# Substitutions in a nanobody against a CVNH domain-containing protein

The target was a CVNH domain-containing protein from Rhodobacterales.

Target sequence: MFRLSFALLALLSFPALADVWTFNTPSGNIECSVGEGFDGSDIICSIFKRSGPSSVPQMAGCPLNRGIKVEMLHHGYVSMTCLAAGERGYGGQSVAEYGVTGNFSGITCHSSTKGLDCRNQDGHGFFLSRAVQNAW

Starting nanobody, numbered sequentially rather than by an antibody scheme: EVQLQASGGGLVQPGGSLRLSCAASGIISDIYLMSWYRQAPGKQREVVATILSDGVIYYQDSVEGRFTISRDMAKNTVYLQMNSLKPEDTAVYFCNARSIGPSPEKYWGQGTQVTVSS

The two are predicted to dock like this:
């Protein structure tokens, strides 16, 4: 009896599970959705509670009682916009524990007690914390 | 069921132009970004252009300045205006959409053939 075909079928039962990842930081103040693709990724994050302003000039009109949304592709500059009142987050399936680094095909994020740091292949990125919201 | 349909491909001469469109059928309320991909024979599928809901745009280096992506938000339709076409642009072009929300997904459309030859 030949069993070679069964072994090949067993290998096909372990595909990559998700091409969309959602997570939040441990406090729940930052929520992210990552679309992972074979030719690169995208990320969108929201920070809901802020105690200090963004360093991005376009955010000068965003009051501190509003959150901020950031969007970034695996290439190019970060987009930062003021959250609408009542705008929901994008996370909730996983927690990015402090000290963890996630790699998403051209996007790397590091979660720490100081905030969430994400970078793309061009060296652009963003840092989100209550005290500061930067993009470069 | 959400389906994307790319259309507008065809046969053109070098230097010619084509306009692709991709429309979503079904209910898609939370589309965050839409992209055009292409796949030439024997090559891996590659991103050509992406547009986000806030208007941020990315182009692959080889098409920048020749291709223009645009989006009709009311129709959930993305367009790709392709000018100054070259033989190396010959490929099947696909559209893709990514949703956000409680059940986020990626959606892929059927492709449309673009052939650039003299």
């Amino acid at each position: 009896m030949f069993r070679l075909s069964f072994a090949l079928l067993a290998l096909l039962s372990f595909p990559a599970l998700a091409d969309v990842w959602t997570f939040n930081t441990p406090s729940g103040n930052i929520e992210c959705s990552v679309g992972e693709g074979f030719d690169g990724s995208d990320i969108i994050c929201s920070i809901f509670k802020r105690s200090g302003p963004s360093s991005v000039p376009q955010m000068a009109g965003c009051p501190l009682n509003r959150g901020i949304k950031v969007e970034m592709l695996h290439h190019g500059y970060v987009s930062m916009t003021c959250l609408a009142a009542g705008e929901r987050g994008y996370g909730g399936q996983s927690v990015a524990e402090y000290g963890v680094t996630g790699n998403f095909s051209g996007i790397t994020c590091h979660s720490s007690t100081k905030g969430l740091d994400c970078r793309n292949q061009d060296g652009h990125g963003f840092f989100l914390s209550r005290a500061v919201q930067n993009a470069w | 069921e959400v389906q994307l349909q790319a259309s507008g491909g065809g046969l053109v001469q070098p230097g010619g132009s084509l306009r692709l469109s991709c429309a979503a059928s079904g209910i898609i309320s939370d589309i965050y970004l839409m992209s055009w991909y292409r796949q030439a024979p024997g090559k891996q599928r590659e991103v050509v252009a992406t547009i986000l809901s806030d208007g941020v745009i990315y182009y692959q280096d080889s098409v920048e300045g020749r291709f223009t992506i645009s989006r009709d938000m009311a129709k959930n339709t993305v367009y790709l205006q392709m000018n100054s076409l070259k033989p190396e642009d010959t490929a099947v072009y696909f559209c893709n959409a990514r949703s956000i929300g409680p059940s986020p997904e990626k959606y892929w459309g059927q492709g449309t053939q673009v052939t650039v030859s003299s």

Every structure and outcome here came from computational prediction rather than measurement.

## Y58F and E105S

The first candidate changed Tyr58 in CDR2, which lay against target Leu73 and His75, and Glu105 in CDR3, which grazed target Val20. Predicted affinity roughly matched that of the starting nanobody, which remained the working design. Phe58 kept both contacts, suggesting that the hydroxyl was dispensable, and Ser105 stayed peripheral.

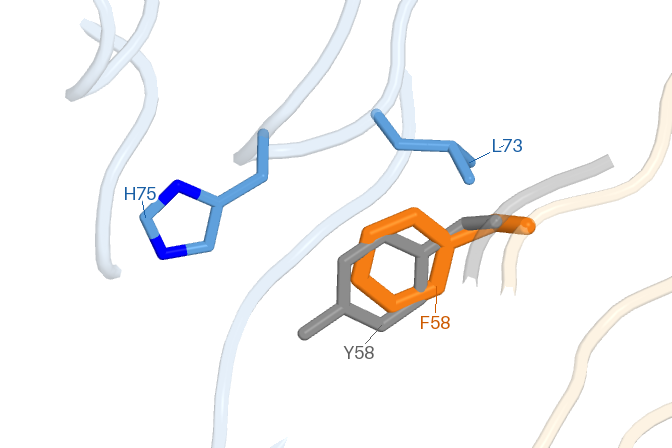
Y58F beside target Leu73 and His75, with the old side chain gray, the new one orange and target residues blue. These views use one predicted model apiece and draw its polar contacts as dashes; the description keeps to bonds found in a majority of the models.

## D54W

Asp54 in CDR2 hydrogen-bonded to target Ser79 but sat near the like charge of target Glu71. Tryptophan here was a predicted regression from the working design. The complex could not be placed reliably, so excess bulk was only a possible explanation.

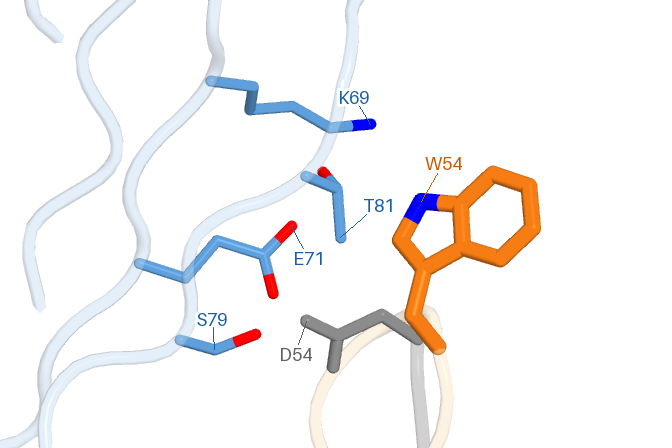
D54W laid onto the earlier pose, with target Lys69, Glu71, Ser79 and Thr81.

## L52E

Leu52 in CDR2 rested on target Glu71 and Leu73. Upon L52E, the complex was predicted to form far less readily. No dependable structure emerged, but a carboxylate beside target Glu71 would plausibly be repelled.

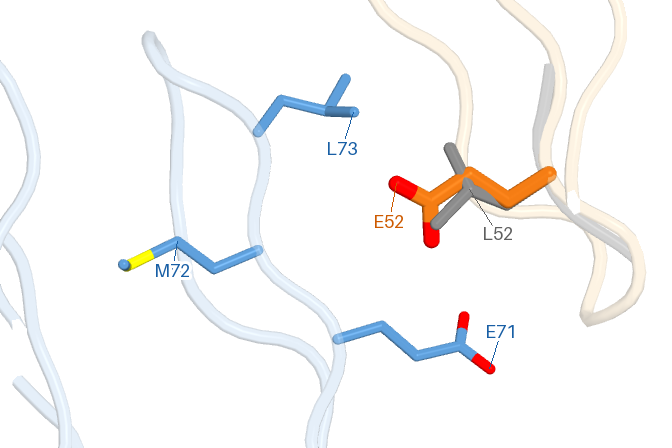
L52E with target Glu71, Met72 and Leu73.

## I100L

Ile100 in CDR3 contacted target Ile44 and Tyr90. Per the model, I100L probably left affinity about the same, and it was not kept. Leucine reached both partners, so this hydrophobic patch seemed indifferent to the change in branching.

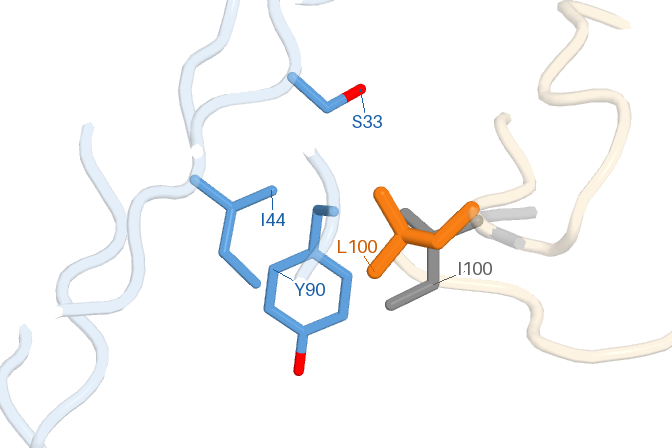
I100L with target Ser33, Ile44 and Tyr90.

## L33W and V56L

Leu33 in CDR1 leaned on target Asp42, while Val56 in CDR2 scarcely reached target Ser79. Together the substitutions strengthened the predicted association, and this candidate became the working design.

Trp33 spread across target Asp42, Ile44, Glu71 and Leu73 and hydrogen-bonded to that glutamate. Leu56 met target Tyr77 and Ser79. Both larger side chains probably covered the surface better, though neither was tested alone.

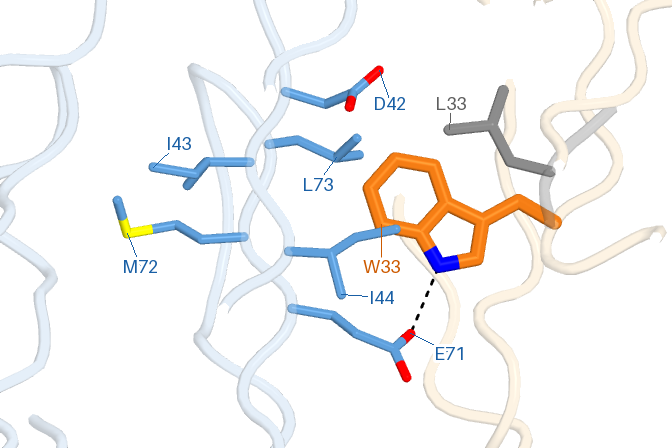
L33W with target Asp42, Ile43, Ile44, Glu71, Met72 and Leu73.

## L52S

In the new working design, Leu52 only brushed target Glu71 and Ser79. The L52S candidate won on predicted affinity and was carried forward.

Ser52 hydrogen-bonded to target Glu71, and salt bridges appeared from binder Arg45 to target Asp39 and from binder Asp54 to target Lys69. A small, neutral hydrogen-bond donor apparently suited the acidic neighbor better than an underused leucine.

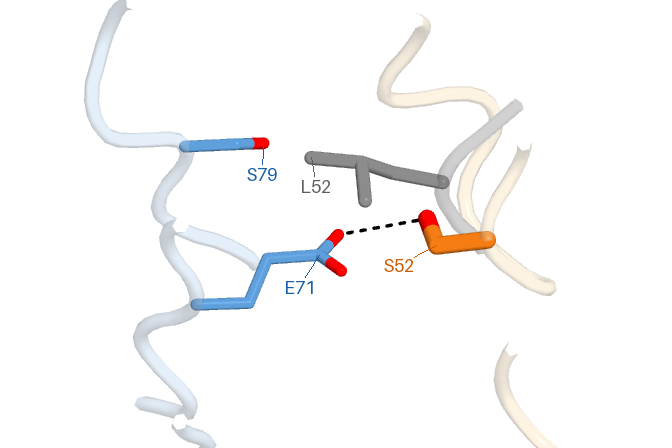
L52S with target Glu71 and Ser79.

## R98Y and I100V

Arg98 in CDR3 formed a salt bridge with target Asp42, hydrogen-bonded to the side chain and backbone of target Ser33, and touched target Val20 and Val34. Binder Ile100 still met target Ile44 and Tyr90. With both substituted, predicted affinity fell sharply.

The model gave no trustworthy arrangement. Losing arginine's charge and hydrogen bonds was a plausible cause, but the shorter valine could also have contributed.

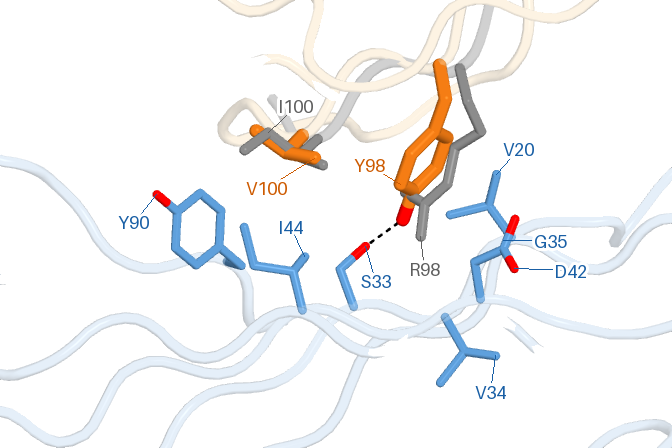
R98Y and I100V with target residues including Ser33, Asp42, Ile44 and Tyr90.

## Y32N

Tyr32 in CDR1 packed against target Ile44 and Glu71, hydrogen-bonding to the latter. Y32N was a large predicted step back from the working design. Asn32 retained the hydrogen bond and the isoleucine contact but no longer packed against the glutamate, and binder Arg45 lost its salt bridge. The ring's surface seemed to matter beyond the hydrogen bond.

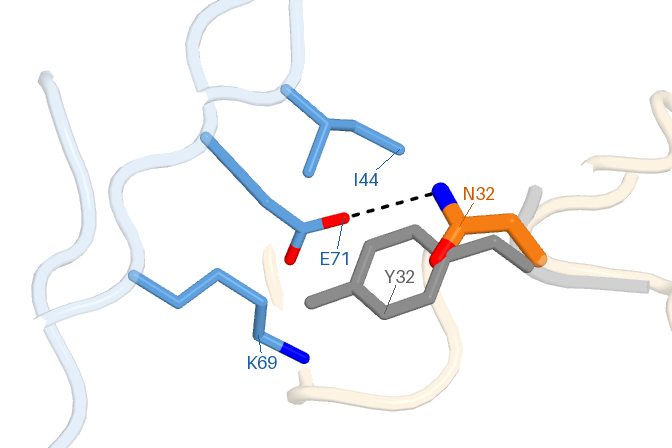
Y32N with target Ile44, Lys69 and Glu71.

## K106Y

Lys106 in CDR3 lay along target Asp19 and Gly35 and hydrogen-bonded to the backbone of target Glu36. With tyrosine there, the complex was expected to form much less readily.

Tyr106 kept those contacts and added target Ala18, Val20 and Gly37, but binder Tyr37 and Arg45 lost their interactions with target Asp39. Broader contact apparently could not offset such losses, or the removal of a positive charge among acidic residues.

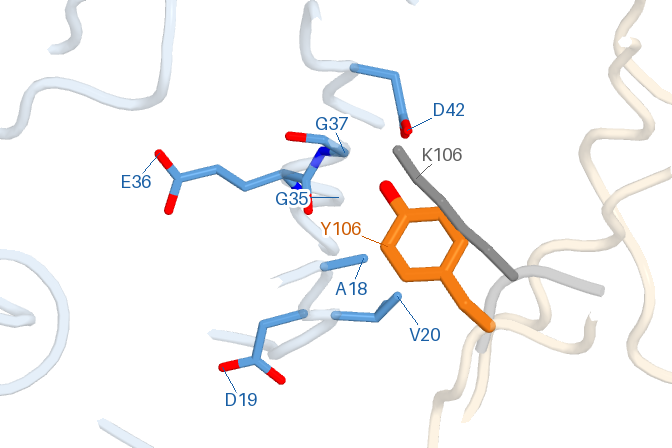
K106Y with target residues including Asp19, Val20, Gly35 and Glu36.

## E105Y

Binder Glu105 made only glancing contact with target Val20. According to the model, E105Y probably lowered affinity a great deal. Tyr105 was just as peripheral, and the contacts did not explain the drop.

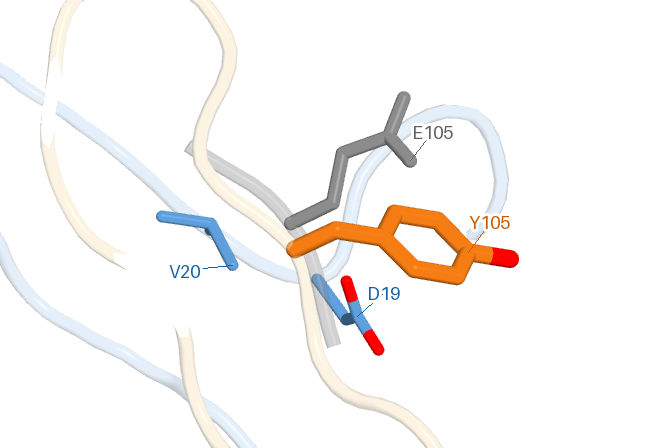
E105Y with target Asp19 and Val20.

## E105R

The same glutamate, at the edge of target Val20, was next replaced by arginine. This strengthened the predicted association, and E105R joined the working design.

Arg105 still hardly touched the target, although binder Trp33 showed a hydrogen bond to target Glu71 again. Positive charge may have suited this acidic surface, but the local contacts did not explain why serine, tyrosine and arginine fared so differently.

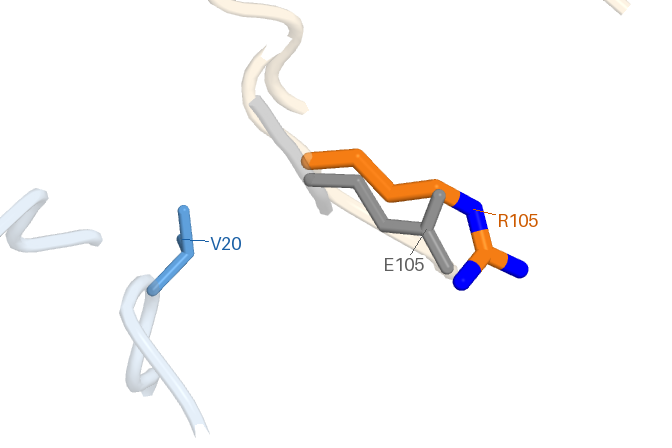
E105R with target Val20.

## T50I and L56F

In CDR2, Thr50 touched target Leu73, and Leu56 lay against target Glu71 and Ser79. This candidate lost heavily to the working design on predicted affinity.

Ile50 kept its partner, while Phe56 retained only target Ser79. The binder's Ser52 hydrogen bond and Arg45 salt bridge both disappeared. Added bulk may have disturbed these polar contacts, though the blame could not be assigned to either substitution.

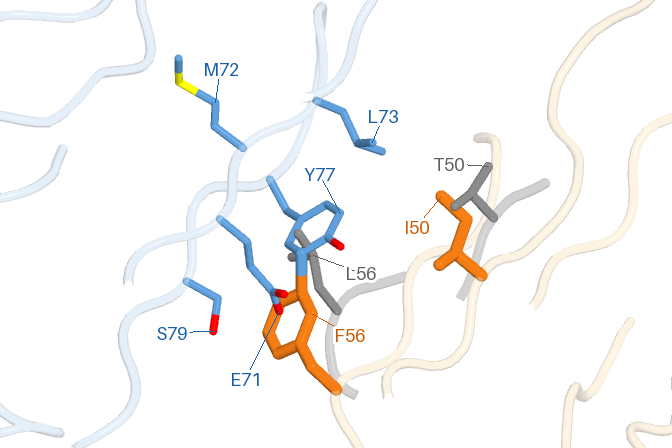
T50I and L56F with target Glu71, Met72, Leu73, Tyr77 and Ser79.

## Y32N and D54A

Binder Tyr32 held target Ile44 and Glu71, while binder Asp54, close to that glutamate, formed a salt bridge with target Lys69. Predicted affinity decreased with the pair of substitutions.

Asn32 touched target Ile44 and hydrogen-bonded to target Lys69 and Glu71, whereas Ala54 made little contact. The extra hydrogen bond seemingly did not make up for the missing ring.

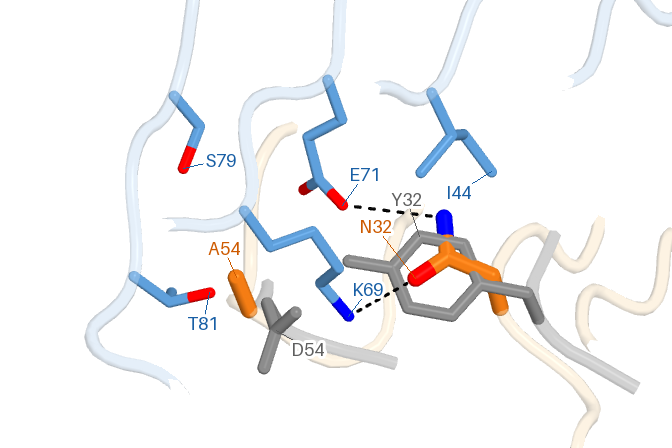
Y32N and D54A with target Ile44, Lys69, Glu71, Ser79 and Thr81.

## Y32T and L56I

Binder Tyr32 and Leu56 both bordered target Glu71, and also reached target Ile44 and Ser79, respectively. Substituting both was a severe predicted regression.

The nanobody shifted. Thr32 kept only the hydrogen bond, Ile56 met target Tyr77 and Ser79, and binder Trp33 left target Asp42, Ile43 and Ile44. The original pair may have helped seat the tryptophan, though their roles were not separated here.

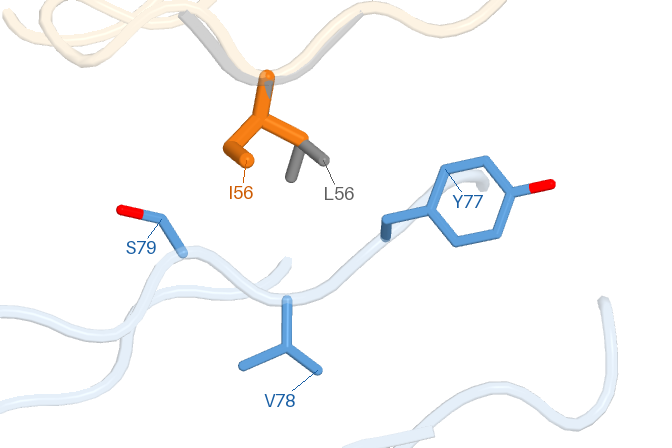
L56I with target Tyr77, Val78 and Ser79, the old binder laid onto the new pose.

## Y32N with Arg105 present

Binder Tyr32, still against target Ile44 and Glu71, was again changed to asparagine alone. The complex was predicted to form far less readily than with the working design.

The pose moved, Asn32 merely skimmed target Glu71, and the framework contacts with target Asp39 were lost, again suggesting that the ring steadied the interface. Since the loss had been milder alongside D54A, alanine may have partly cushioned it.

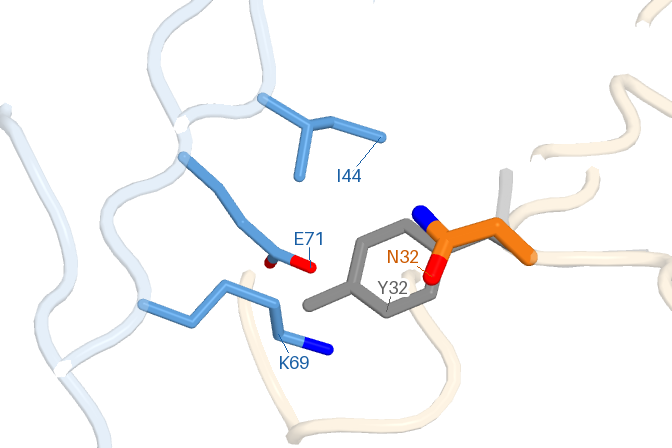
Y32N beside target Ile44, Lys69 and Glu71.

## S52L

This candidate returned binder Ser52, a hydrogen-bond partner of target Glu71, to leucine. Per the model, the reversal probably lowered affinity. Leu52 reached target Leu73 but could not supply the hydrogen bond, and the framework contacts with target Asp39 went too. This supported the earlier case for a small polar side chain.

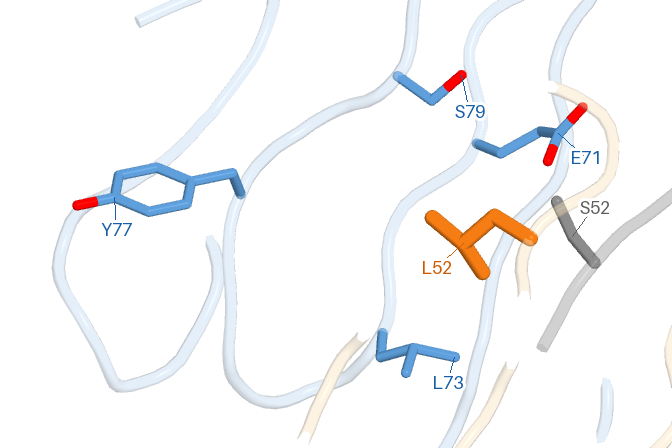
S52L with target Glu71, Leu73, Tyr77 and Ser79.

## P104E

Pro104 in CDR3 sat on target Val20 and Thr22. Relative to the working design, P104E greatly weakened the predicted association. No reliable pose was available to explain this, but glutamate may have loosened the loop or brought unwelcome charge near target Asp19.

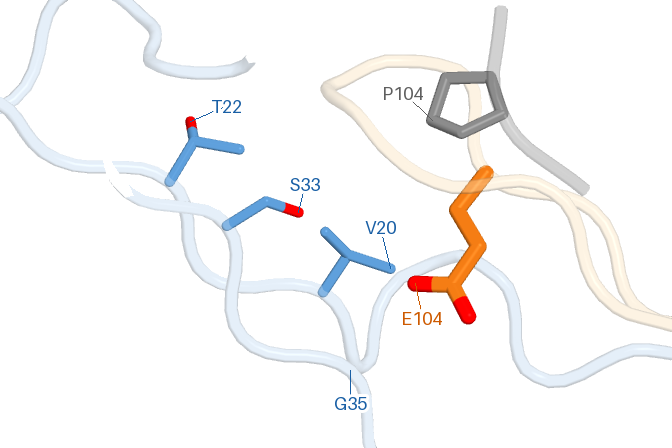
P104E with target Val20, Thr22, Ser33 and Gly35.

## L33W, L52S, V56L and E105R together

The best design carried these four substitutions. It had a confidently modelled interface and was predicted to be far better than the starting nanobody.

Final sequence: EVQLQASGGGLVQPGGSLRLSCAASGIISDIYWMSWYRQAPGKQREVVATISSDGLIYYQDSVEGRFTISRDMAKNTVYLQMNSLKPEDTAVYFCNARSIGPSPRKYWGQGTQVTVSS

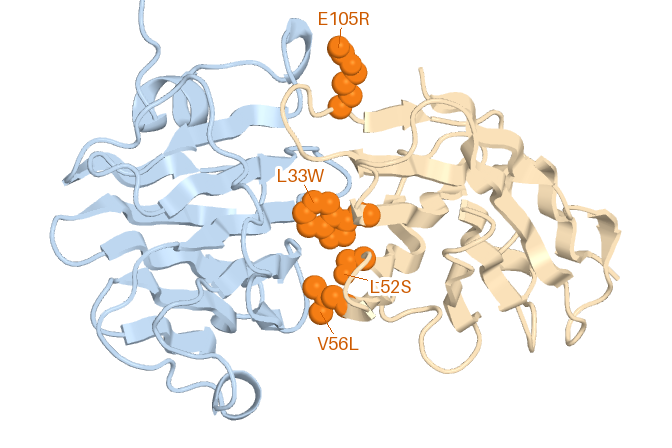
The whole final complex, with the target pale blue, the binder pale orange and side chains that differ from the start as orange spheres.

The predictions favored aromatic side chains at binder positions 32 and 33, covering the strands around target Ile44 and hydrogen-bonding to target Glu71. Nearby they favored a small neutral donor at 52, with Thr50, Asp54 and Leu56 retained, although the gain from Leu56 was never separated from that of Trp33. Phenylalanine appeared acceptable at 58, as did leucine at 100.

Elsewhere, the favored binder met an acidic target with positive charge: Arg98 at target Asp42, Arg45 at target Asp39, Lys106 beside target Asp19, and Arg105 at the rim. Its Pro104 covered target Val20 and Thr22. The predictions argued against glutamate at binder positions 52 and 104, small side chains at 32, tryptophan at 54, tyrosine at 105 or 106, and the pairs R98Y with I100V and T50I with L56F.